Side-chain recognition between a minibinder and the dehydrogenase YdfG

The target was the NADP-dependent 3-hydroxy acid dehydrogenase YdfG from Eubacteriales: MRRRTKRIALITGASSGLGAEFARQIDQSEERIDEIWLLARREDRLREVAQSLKKACRLVPMDLTKEENLDALEMMLAADQVRIGLLINCAGFGKIGSYASVDRHQAARMIDLNCKAAVAVSQLALDFMEEGDRILEIVSASAFLPLPGLNVYAASKAFLYAYARALRKELEPRHIAVTAVCPYWIKDTEFIDGAKSTESPDSDLVIRSFPMSSRARRVVRDALWASRKGLALSCSGLPATMMHLLLPLLPTEAVLNLWMKTVK

The starting design was a minibinder of 74 residues: SEKKEKLIAALREAAAKTDDPKQKKLLNDLVEHIEDDDDDDDDYPARLFESPGDDFIVFAGVFDDVPHVVIVDN

Co-folded model of the target and the binder:
């Protein structure tokens, strides 16, 4: 008996500029996806994203840092008997500042969302995934270097990068592809402004300019293409590509000393 | 755009020069991906991808109107 299970794209962080762009391009280009599940905290933002889409949508307003919400998500997936053809782990945030201006609660929340929740969603989704299905982990160029002034954010993305690369190898026998997406600063989303919201004007590490920032449309287009080709990595923008290629060849302390001159 | 066409030409040249069928395929797939982009923006930022077998990486970008394609074995 041939059955076609409803195939969904599950997008975390779906109300962010990058997450919304993933939703738009998946709607336009992913013919095998029947329905898009938009997961983020604010239902009104999810509804705005869904209004622009042709495919059927499911709005899933929840906080992924809460274990009971992860249990509820699993129950929703099982109840609808879906296959997750495409998982986009895009939920995350960053804060600019040293240890003095990013308090321990914000630091912990970055770890909870960027690391713990990303792993939990990936692990949960695998029970609903089959051969040919794909995972995109939205990492960052900041994963490639410890960054004073982005400390916990960069560390959380290094964590996620390592996880994504290892998970890719573990999933080879199941033929499920995992792509790490590593963009540099994206100029046409809210990310930069959100990261600045804890910046101390008087006494702290400050990132003052964001040269060569990428556009969300091209970042997402390259990521989905790389994912369809089963590629391990999609870096977008000159700084991300150079950091990936060159930083392993340089003394870490020399690079950090230079970076400190740009943030003081 | 002119930068797009220069990058496509450089990618095709790299694909013609390599004897590795995996490299040739990825380079030709990247040509198609770039050709199909409707965006006429002349700002063609660099991009980097790792091969499906994780055995090489491809860098592609345009600097000062000069296209660069670099293949690095892992």
């Amino acid at each position: 008996m041939r059955r076609r299970t409803k195939r969904i794209a599950l997008i975390t962080g779906a109300s962010s500029g990058l997450g919304a762009e993933f939703a738009r391009q998946i709607d336009q280009s992913e013919e095998r996806i029947d329905e898009i599940w938009l997961l983020a905290r604010r239902e009104d933002r999810l509804r705005e994203v869904a209004q622009s889409l042709k495919k059927a949508c499911r709005l899933v307003p929840m906080d992924l840092t809460k274990e009971e919400n992860l249990d509820a998500l699993e129950m929703m997936l099982a109840a609808d008997q879906v296959r997750i053809g495409l998982l986009i782990n895009c939920a995350g945030f960053g804060k600019i500042g040293s240890y003095a201006s990013v308090d321990r609660h914000q630091a912990a929340r970055m770890i909870d969302l960027n690391c713990k929740a990303a792993v939990a969603v990936s692990q949960l989704a695998l029970d609903f995934m089959e051969e040919g299905d794909r995972i995109l982990e939205i990492v960052s160029a900041s994963a490639f270097l410890p960054l004073p002034g982005l400390n916990v954010y960069a560390a959380s993305k290094a964590f996620l990068y390592a996880y994504a690369r290892a998970l890719r190898k573990e999933l080879e026998p199941r033929h499920i592809a995992v792509t790490a997406v590593c963009p540099y600063w994206i100029k046409d989303t809210e990310f930069i402004d959100g990261a600045k919201s804890t910046e101390s004007p008087d006494s702290d590490l400050v990132i003052r300019s964001f040269p060569m920032s990428s556009r969300a449309r091209r970042v997402v287009r390259d990521a989905l293409w790389a994912s369809r080709k089963g590629l391990a990595l999609s870096c977008s923008g000159l700084p991300a590509t150079m950091m990936h290629l060159l930083l392993p060849l340089l003394p870490t302390e020399a690079v950090l000393n230079l970076w400190m001159k740009t943030v003081k | 755009s002119e930068k797009k066409e220069k990058l496509i030409a450089a990618l095709r040249e790299a694909a013609a020069k390599t004897d590795d069928p995996k490299q040739k395929k990825l380079l030709n797939d990247l040509v198609e991906h770039i050709e199909d982009d409707d965006d006429d923006d002349d700002d063609y930022p660099a991009r980097l991808f790792e091969s499906p077998g994780d055995d090489f990486i491809v860098f592609a970008g345009v600097f000062d109107d000069v296209p660069h394609v670099v293949i690095v074995d892992n």

The site combined a basic patch (Arg215, Arg217, Arg218, Arg221), a largely nonpolar stretch from Trp225 to Leu246, and another basic patch (Arg165, Arg168, Lys169). The binder's first strand, residues 47 to 50, paired with a target strand in the nonpolar stretch, while its second helix lay against Trp225 and its acidic loops faced the basic patches. Throughout, residues numbered up to 74 are the binder's and higher numbers are the target's.

None of these binders was made or assayed; all structures and binding effects were computed. Each mutant was compared with its parent sequence, the best design up to that point.

Isoleucine in place of Asp54 had a strongly detrimental effect on predicted affinity. This loop aspartate had formed salt bridges with Arg168 and Lys169, despite lying near the acidic Glu172. Isoleucine found no lasting partner, which suggested that a branched hydrocarbon was poorly suited to a loop facing charged residues.

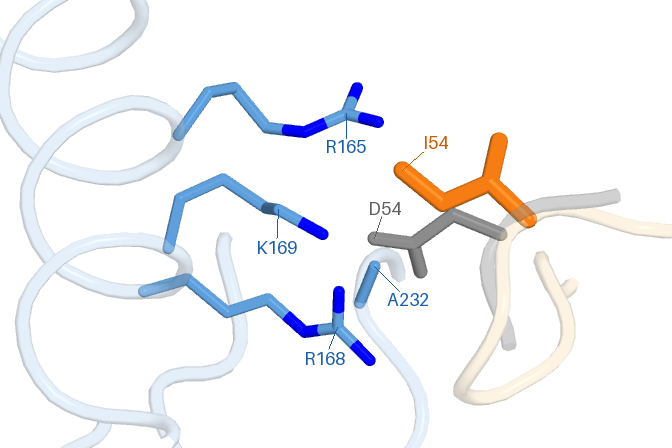
Isoleucine (orange) in place of Asp54 (gray), with target residues Arg165, Arg168, Lys169 and Ala232 in blue. In every panel, a dashed line is a polar contact in that particular model; a bond that most other predictions lack is treated as absent in the text.

The mutant with glutamate in place of Arg47 was predicted to bind far worse. From the first strand, arginine had paired with Asp222 while sitting close to Arg218. The mutant could not be placed reliably on the target, so repulsion between the new carboxylate and Asp222 remained only a plausible explanation.

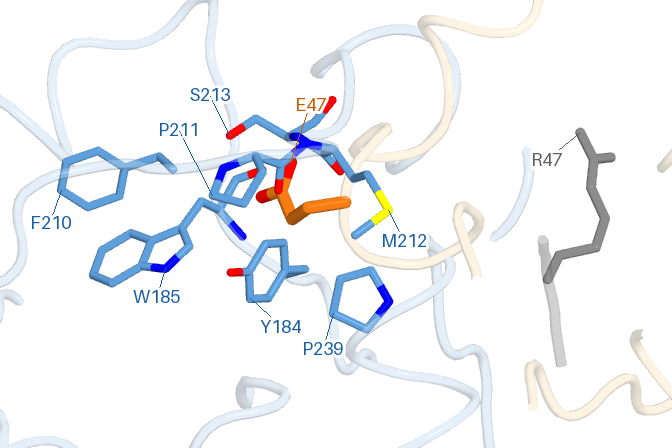
Glutamate in place of Arg47, overlaid on the parent's pose, with target residues including Tyr184, Trp185, Phe210 and Met212.

Valine in place of Asp54 was expected to make the binder less potent than the parent sequence. The salt bridges to Arg168 and Lys169 disappeared, and valine only grazed Arg165, Arg168 and Ala232. Like isoleucine, it branches next to the backbone and may have constrained the loop while offering little in return.

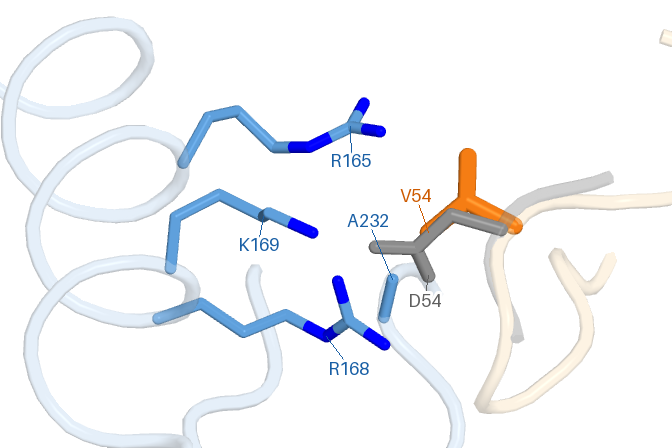
Valine in place of Asp54, with target residues Arg165, Arg168, Lys169 and Ala232.

For phenylalanine in place of Tyr44, no appreciable effect on affinity was expected. The loop tyrosine had rested against Arg218, whereas phenylalanine made no persistent contact. That packing apparently contributed little, and the parent sequence was retained.

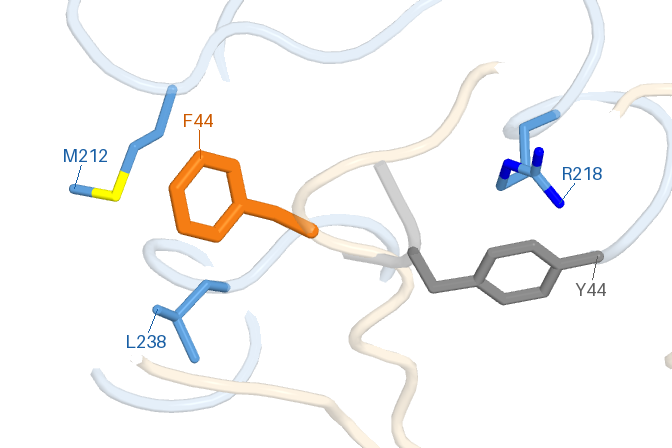
Phenylalanine in place of Tyr44, with target residues Met212, Arg218 and Leu238.

The mutant with glutamine in place of Glu50 was predicted to bind about as well as the parent sequence, and was not adopted. This strand position lost its salt bridge to Arg165, but glutamine lay against both Ala232 and Leu233 and formed backbone hydrogen bonds with them. Asp54 took over the pairing with Arg165, so a charge at position 50 seemed dispensable.

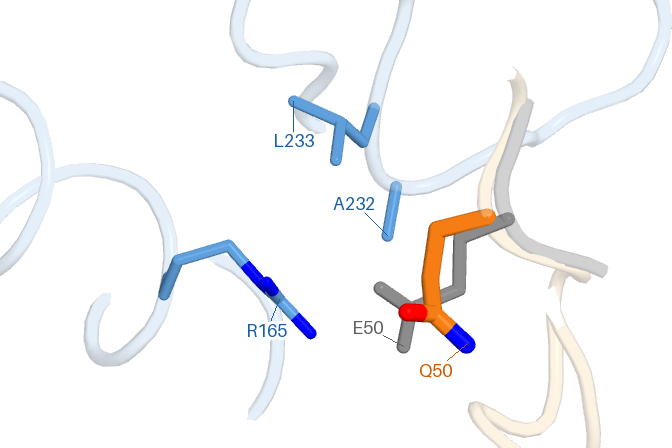
Glutamine in place of Glu50, with target residues Arg165, Ala232 and Leu233.

Glutamate in place of Asp37, together with tyrosine in place of Arg47, lowered the predicted binding potency. The longer loop acid kept its salt bridges to Arg218 and Arg221, but lost Arg217 and approached the like-charged Asp222. Tyrosine hydrogen-bonded to Arg218 and touched Asp222 without replacing the ion pair there. Either change could have been responsible.

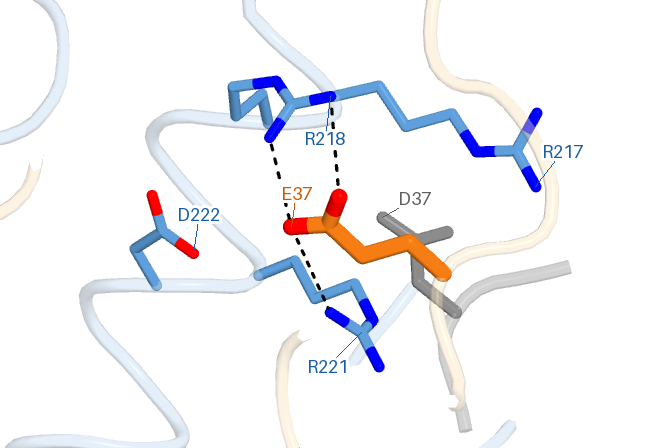
Glutamate in place of Asp37, with target residues Arg217, Arg218, Arg221 and Asp222.

Phenylalanine in place of Leu30 was detrimental to computed affinity. Both side chains reached from the second helix to Trp225, so the ring gained no new partner. Elsewhere Leu26 also met Trp225, and Phe59 parted from Leu238. The added bulk may have shifted the fit, although the contacts showed no clear cause.

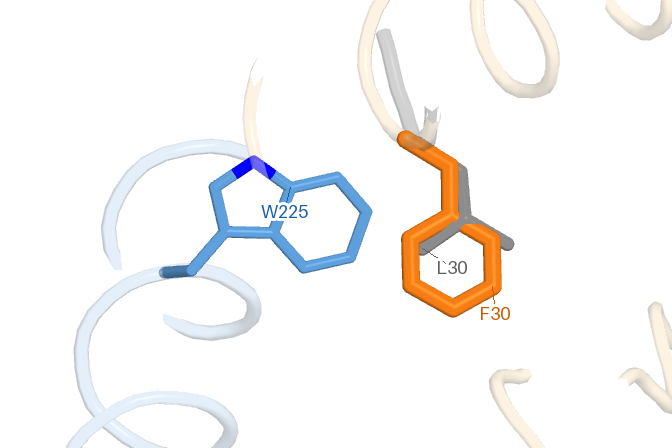
Phenylalanine in place of Leu30, with the target's Trp225.

With proline in place of Ser51, the mutant was predicted to bind worse. Serine, just beyond the first strand, had only brushed Arg168, Leu231 and Ala232, and proline brushed the latter two. Because proline restricts the backbone and lacks an amide hydrogen, the cost may have lain in loop conformation.

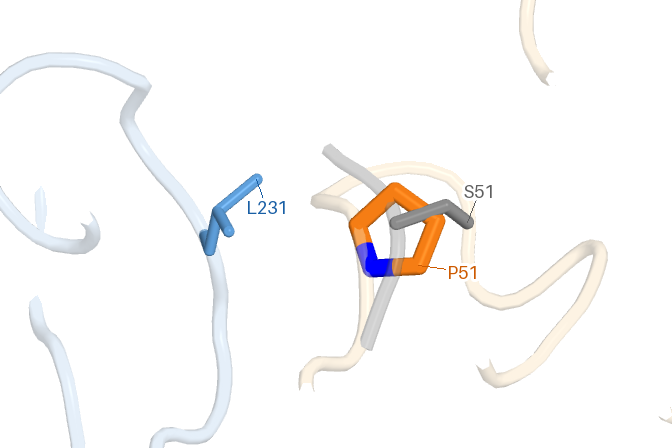
Proline in place of Ser51, with the target's Leu231.

Glutamate in place of Gly53 was predicted to render the binder more potent, and the change entered the parent sequence. Neither residue at this loop position held a stable contact with the target, so direct interactions did not explain the gain. Longer-range attraction to the basic surface was one possibility, and a less flexible loop another.

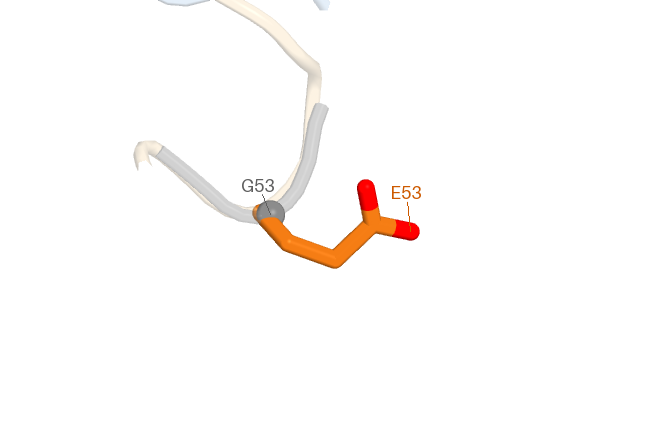
Glutamate in place of Gly53, with no target residue near enough to be drawn.

Methionine in place of Glu50 had a beneficial effect on modelled affinity and was also carried forward. Glutamate had formed a salt bridge with Arg165 and touched Ala232; methionine lay against both and against Leu233. A flexible nonpolar chain can cover the aliphatic stem of an arginine along with its hydrophobic neighbours, which may explain why methionine helped where the polar glutamine had been neutral.

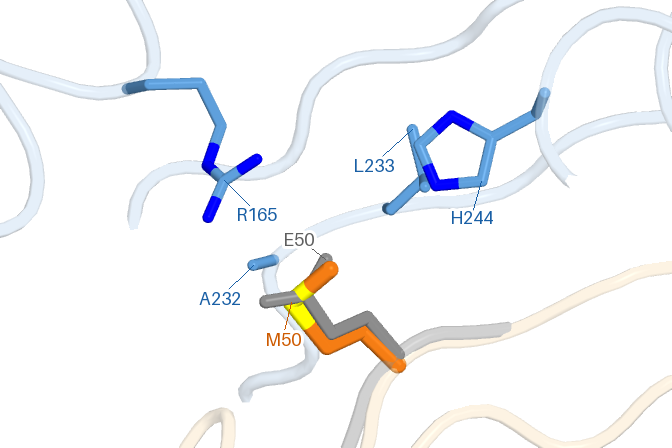
Methionine in place of Glu50, with target residues Arg165, Ala232, Leu233 and His244.

The mutant carrying threonine in place of Leu48 and arginine in place of Asp54 was predicted to bind far worse. Leucine had extended from the first strand to Leu233, Cys235, Thr241, His244 and Leu245. Threonine preserved the backbone bond to Cys235, but its side chain engaged only Thr241. Arginine, meanwhile, gave up the aspartate's salt bridges and brought positive charge beside Arg165. Lost packing and repulsion were both credible causes.

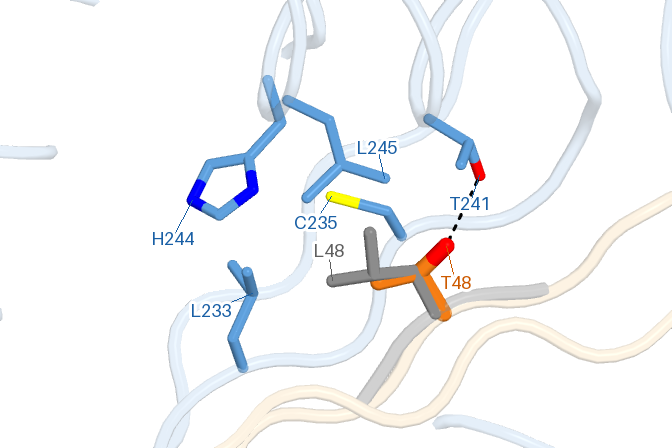
Threonine in place of Leu48, with target residues Leu233, Cys235, Thr241, His244 and Leu245.

Leucine in place of Ala46, combined with histidine in place of Leu48, was expected to leave the binder much less potent. Leu46, just before the first strand, kept alanine's backbone bond to Gly237 and its contact with Leu238. Histidine hydrogen-bonded to Thr241 and His244 but no longer reached Leu233 or Leu245. Polarity at position 48, bulk at position 46, or both may have caused the loss.

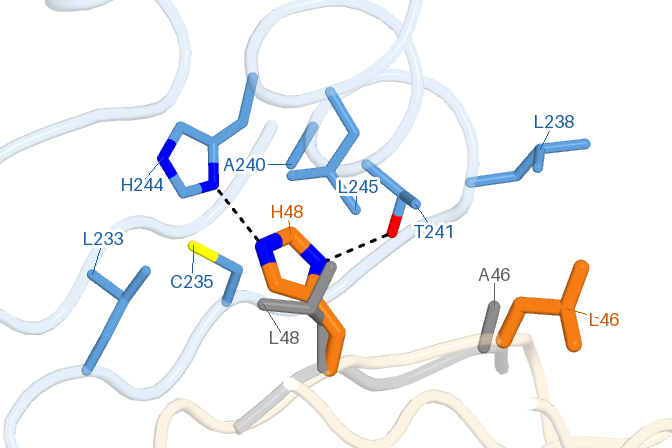
Histidine in place of Leu48 and leucine in place of Ala46, with target residues including Leu233, Leu238, Thr241 and His244.

The joint effect of asparagine in place of Asp37 and glycine in place of Ala46 on predicted affinity was detrimental. Asparagine stayed against Arg221 but, being neutral, lost the salt bridges to Arg217, Arg218 and Arg221. Glycine retained the bond to Gly237 but had no methyl group to offer Leu238. His33 also lost its hydrogen bonds to Arg221, and these costs could not be separated.

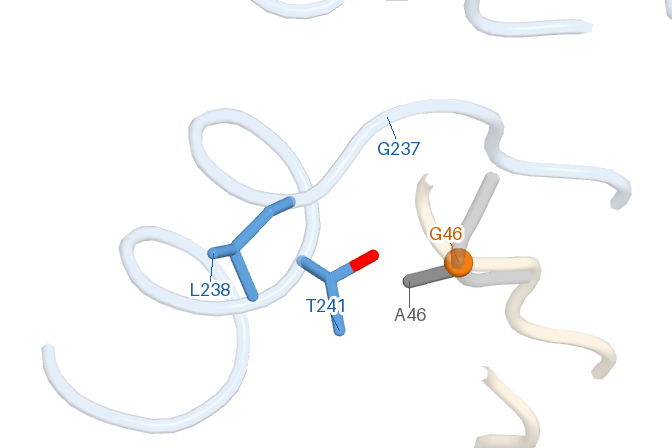
Glycine in place of Ala46, with target residues Gly237, Leu238 and Thr241.

The mutant with valine in place of Ile57 was computed to bind about as well as the parent sequence, which stayed unchanged. In the second strand, isoleucine had skimmed His244, and valine skimmed His244 and Leu245, while Val72 came to rest on Leu245. The position appeared peripheral enough to spare a carbon.

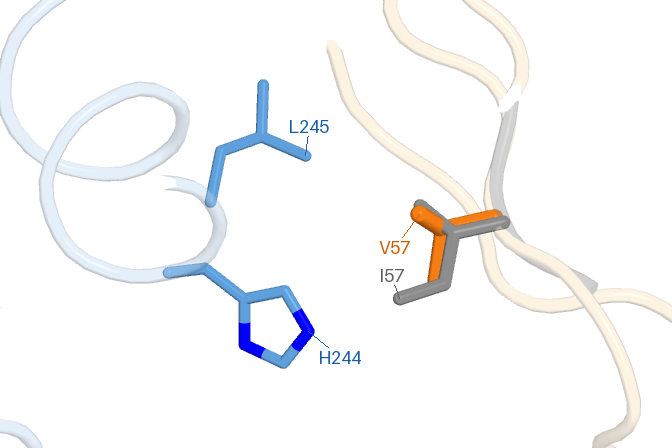
Valine in place of Ile57, with target residues His244 and Leu245.

Isoleucine in place of Ala46 sharply reduced the predicted binding potency. It maintained the contacts with Gly237 and Leu238 and added Thr241, but Pro45 parted from Arg218 and Phe59 from Met242. A large branched side chain here may have wedged the neighbouring surfaces apart, costing more than its extra contact provided.

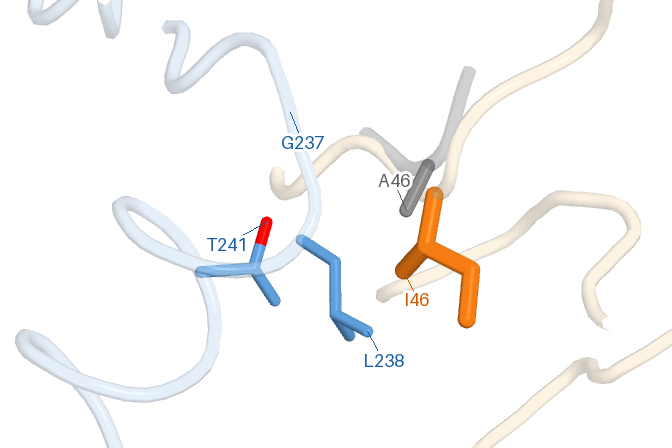
Isoleucine in place of Ala46, with target residues Gly237, Leu238 and Thr241.

Proline in place of Ala46, with glycine in place of Asp54, was beneficial to predicted affinity, and both changes joined the parent sequence. Proline kept the backbone bond to Gly237 and lay against that residue instead of Leu238, while Pro45 gained contact with Met212. Glycine surrendered the salt bridges and scarcely reached Arg168, so those ion pairs were not essential in this setting. The compact ring may have ordered the approach to the strand, or glycine may have eased its own loop; neither change was examined alone.

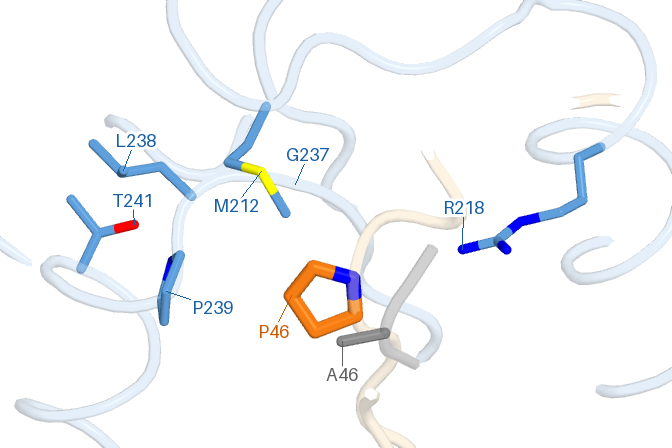
Proline in place of Ala46, with target residues including Met212, Arg218, Gly237 and Leu238.

The mutant with methionine in place of His33 and isoleucine in place of Ser51 was predicted to bind far worse. From the second helix, histidine had hydrogen-bonded to Arg221 and Asp222 and leaned on Trp225, whereas serine had made only glancing contacts. No dependable bound arrangement emerged for the mutant. Loss of histidine's polar bonds was a reasonable suspect, but position 51 had also been sensitive to change.

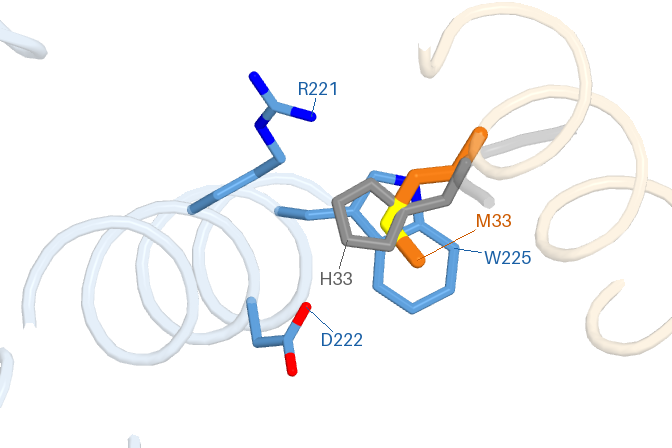
Methionine in place of His33, with target residues Arg221, Asp222 and Trp225.

Glutamate in place of Val70 was expected to leave the binder about equally potent, and was not kept. Neither residue, in the third strand, engaged the target consistently. The acidic loop gained bonds to Arg218 while Pro45 lost contact with Met212 and Ser214, with no evident net effect.

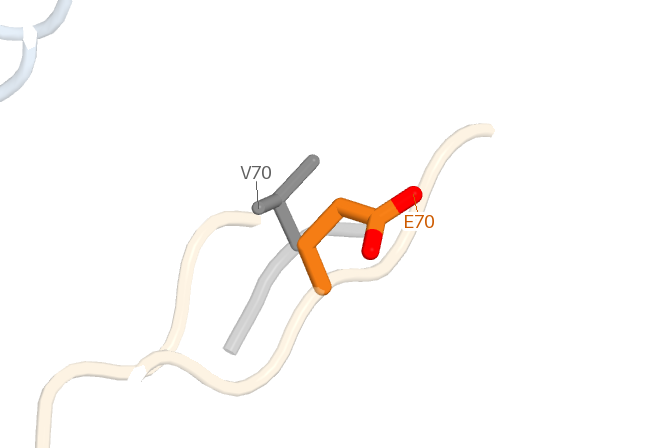
Glutamate in place of Val70, with no target residue near enough to be drawn.

The best design overall, predicted to bind far better than the starting one, carried proline in place of Ala46, methionine in place of Glu50, glutamate in place of Gly53 and glycine in place of Asp54: SEKKEKLIAALREAAAKTDDPKQKKLLNDLVEHIEDDDDDDDDYPPRLFMSPEGDFIVFAGVFDDVPHVVIVDN

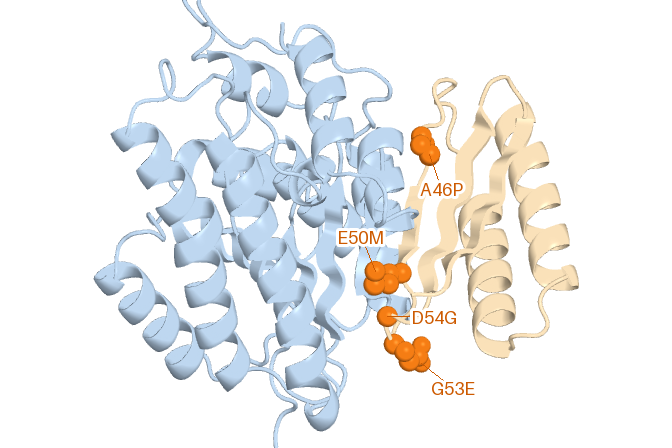
The final complex, with the target pale blue, the binder pale orange and the side chains that differ from the start as orange spheres.

Against this target, the predictions favored a binder whose backbone paired with Ala232, Leu233, Cys235 and Gly237 and whose side chains covered the adjacent nonpolar surface. That meant leucine at position 48, methionine at 50, and the unvaried Phe49 and Phe59, which lay against Trp225 and Met242 respectively. Around this core they favored arginine at 47 opposite Asp222, histidine at 33 bonding to Arg221 and Asp222, leucine over phenylalanine at 30, and aspartate at 37 in an acidic loop facing the target's arginines. The evidence for positions 33, 37 and 48 came only from paired changes.

In the loops flanking the strand, the predictions favored glutamate at 53 and the combination of proline at 46 with glycine at 54. They disfavored bulky branched side chains at 46, isoleucine or valine at 54, proline at 51, charge reversal at 47, and mutants that put a polar residue at 48.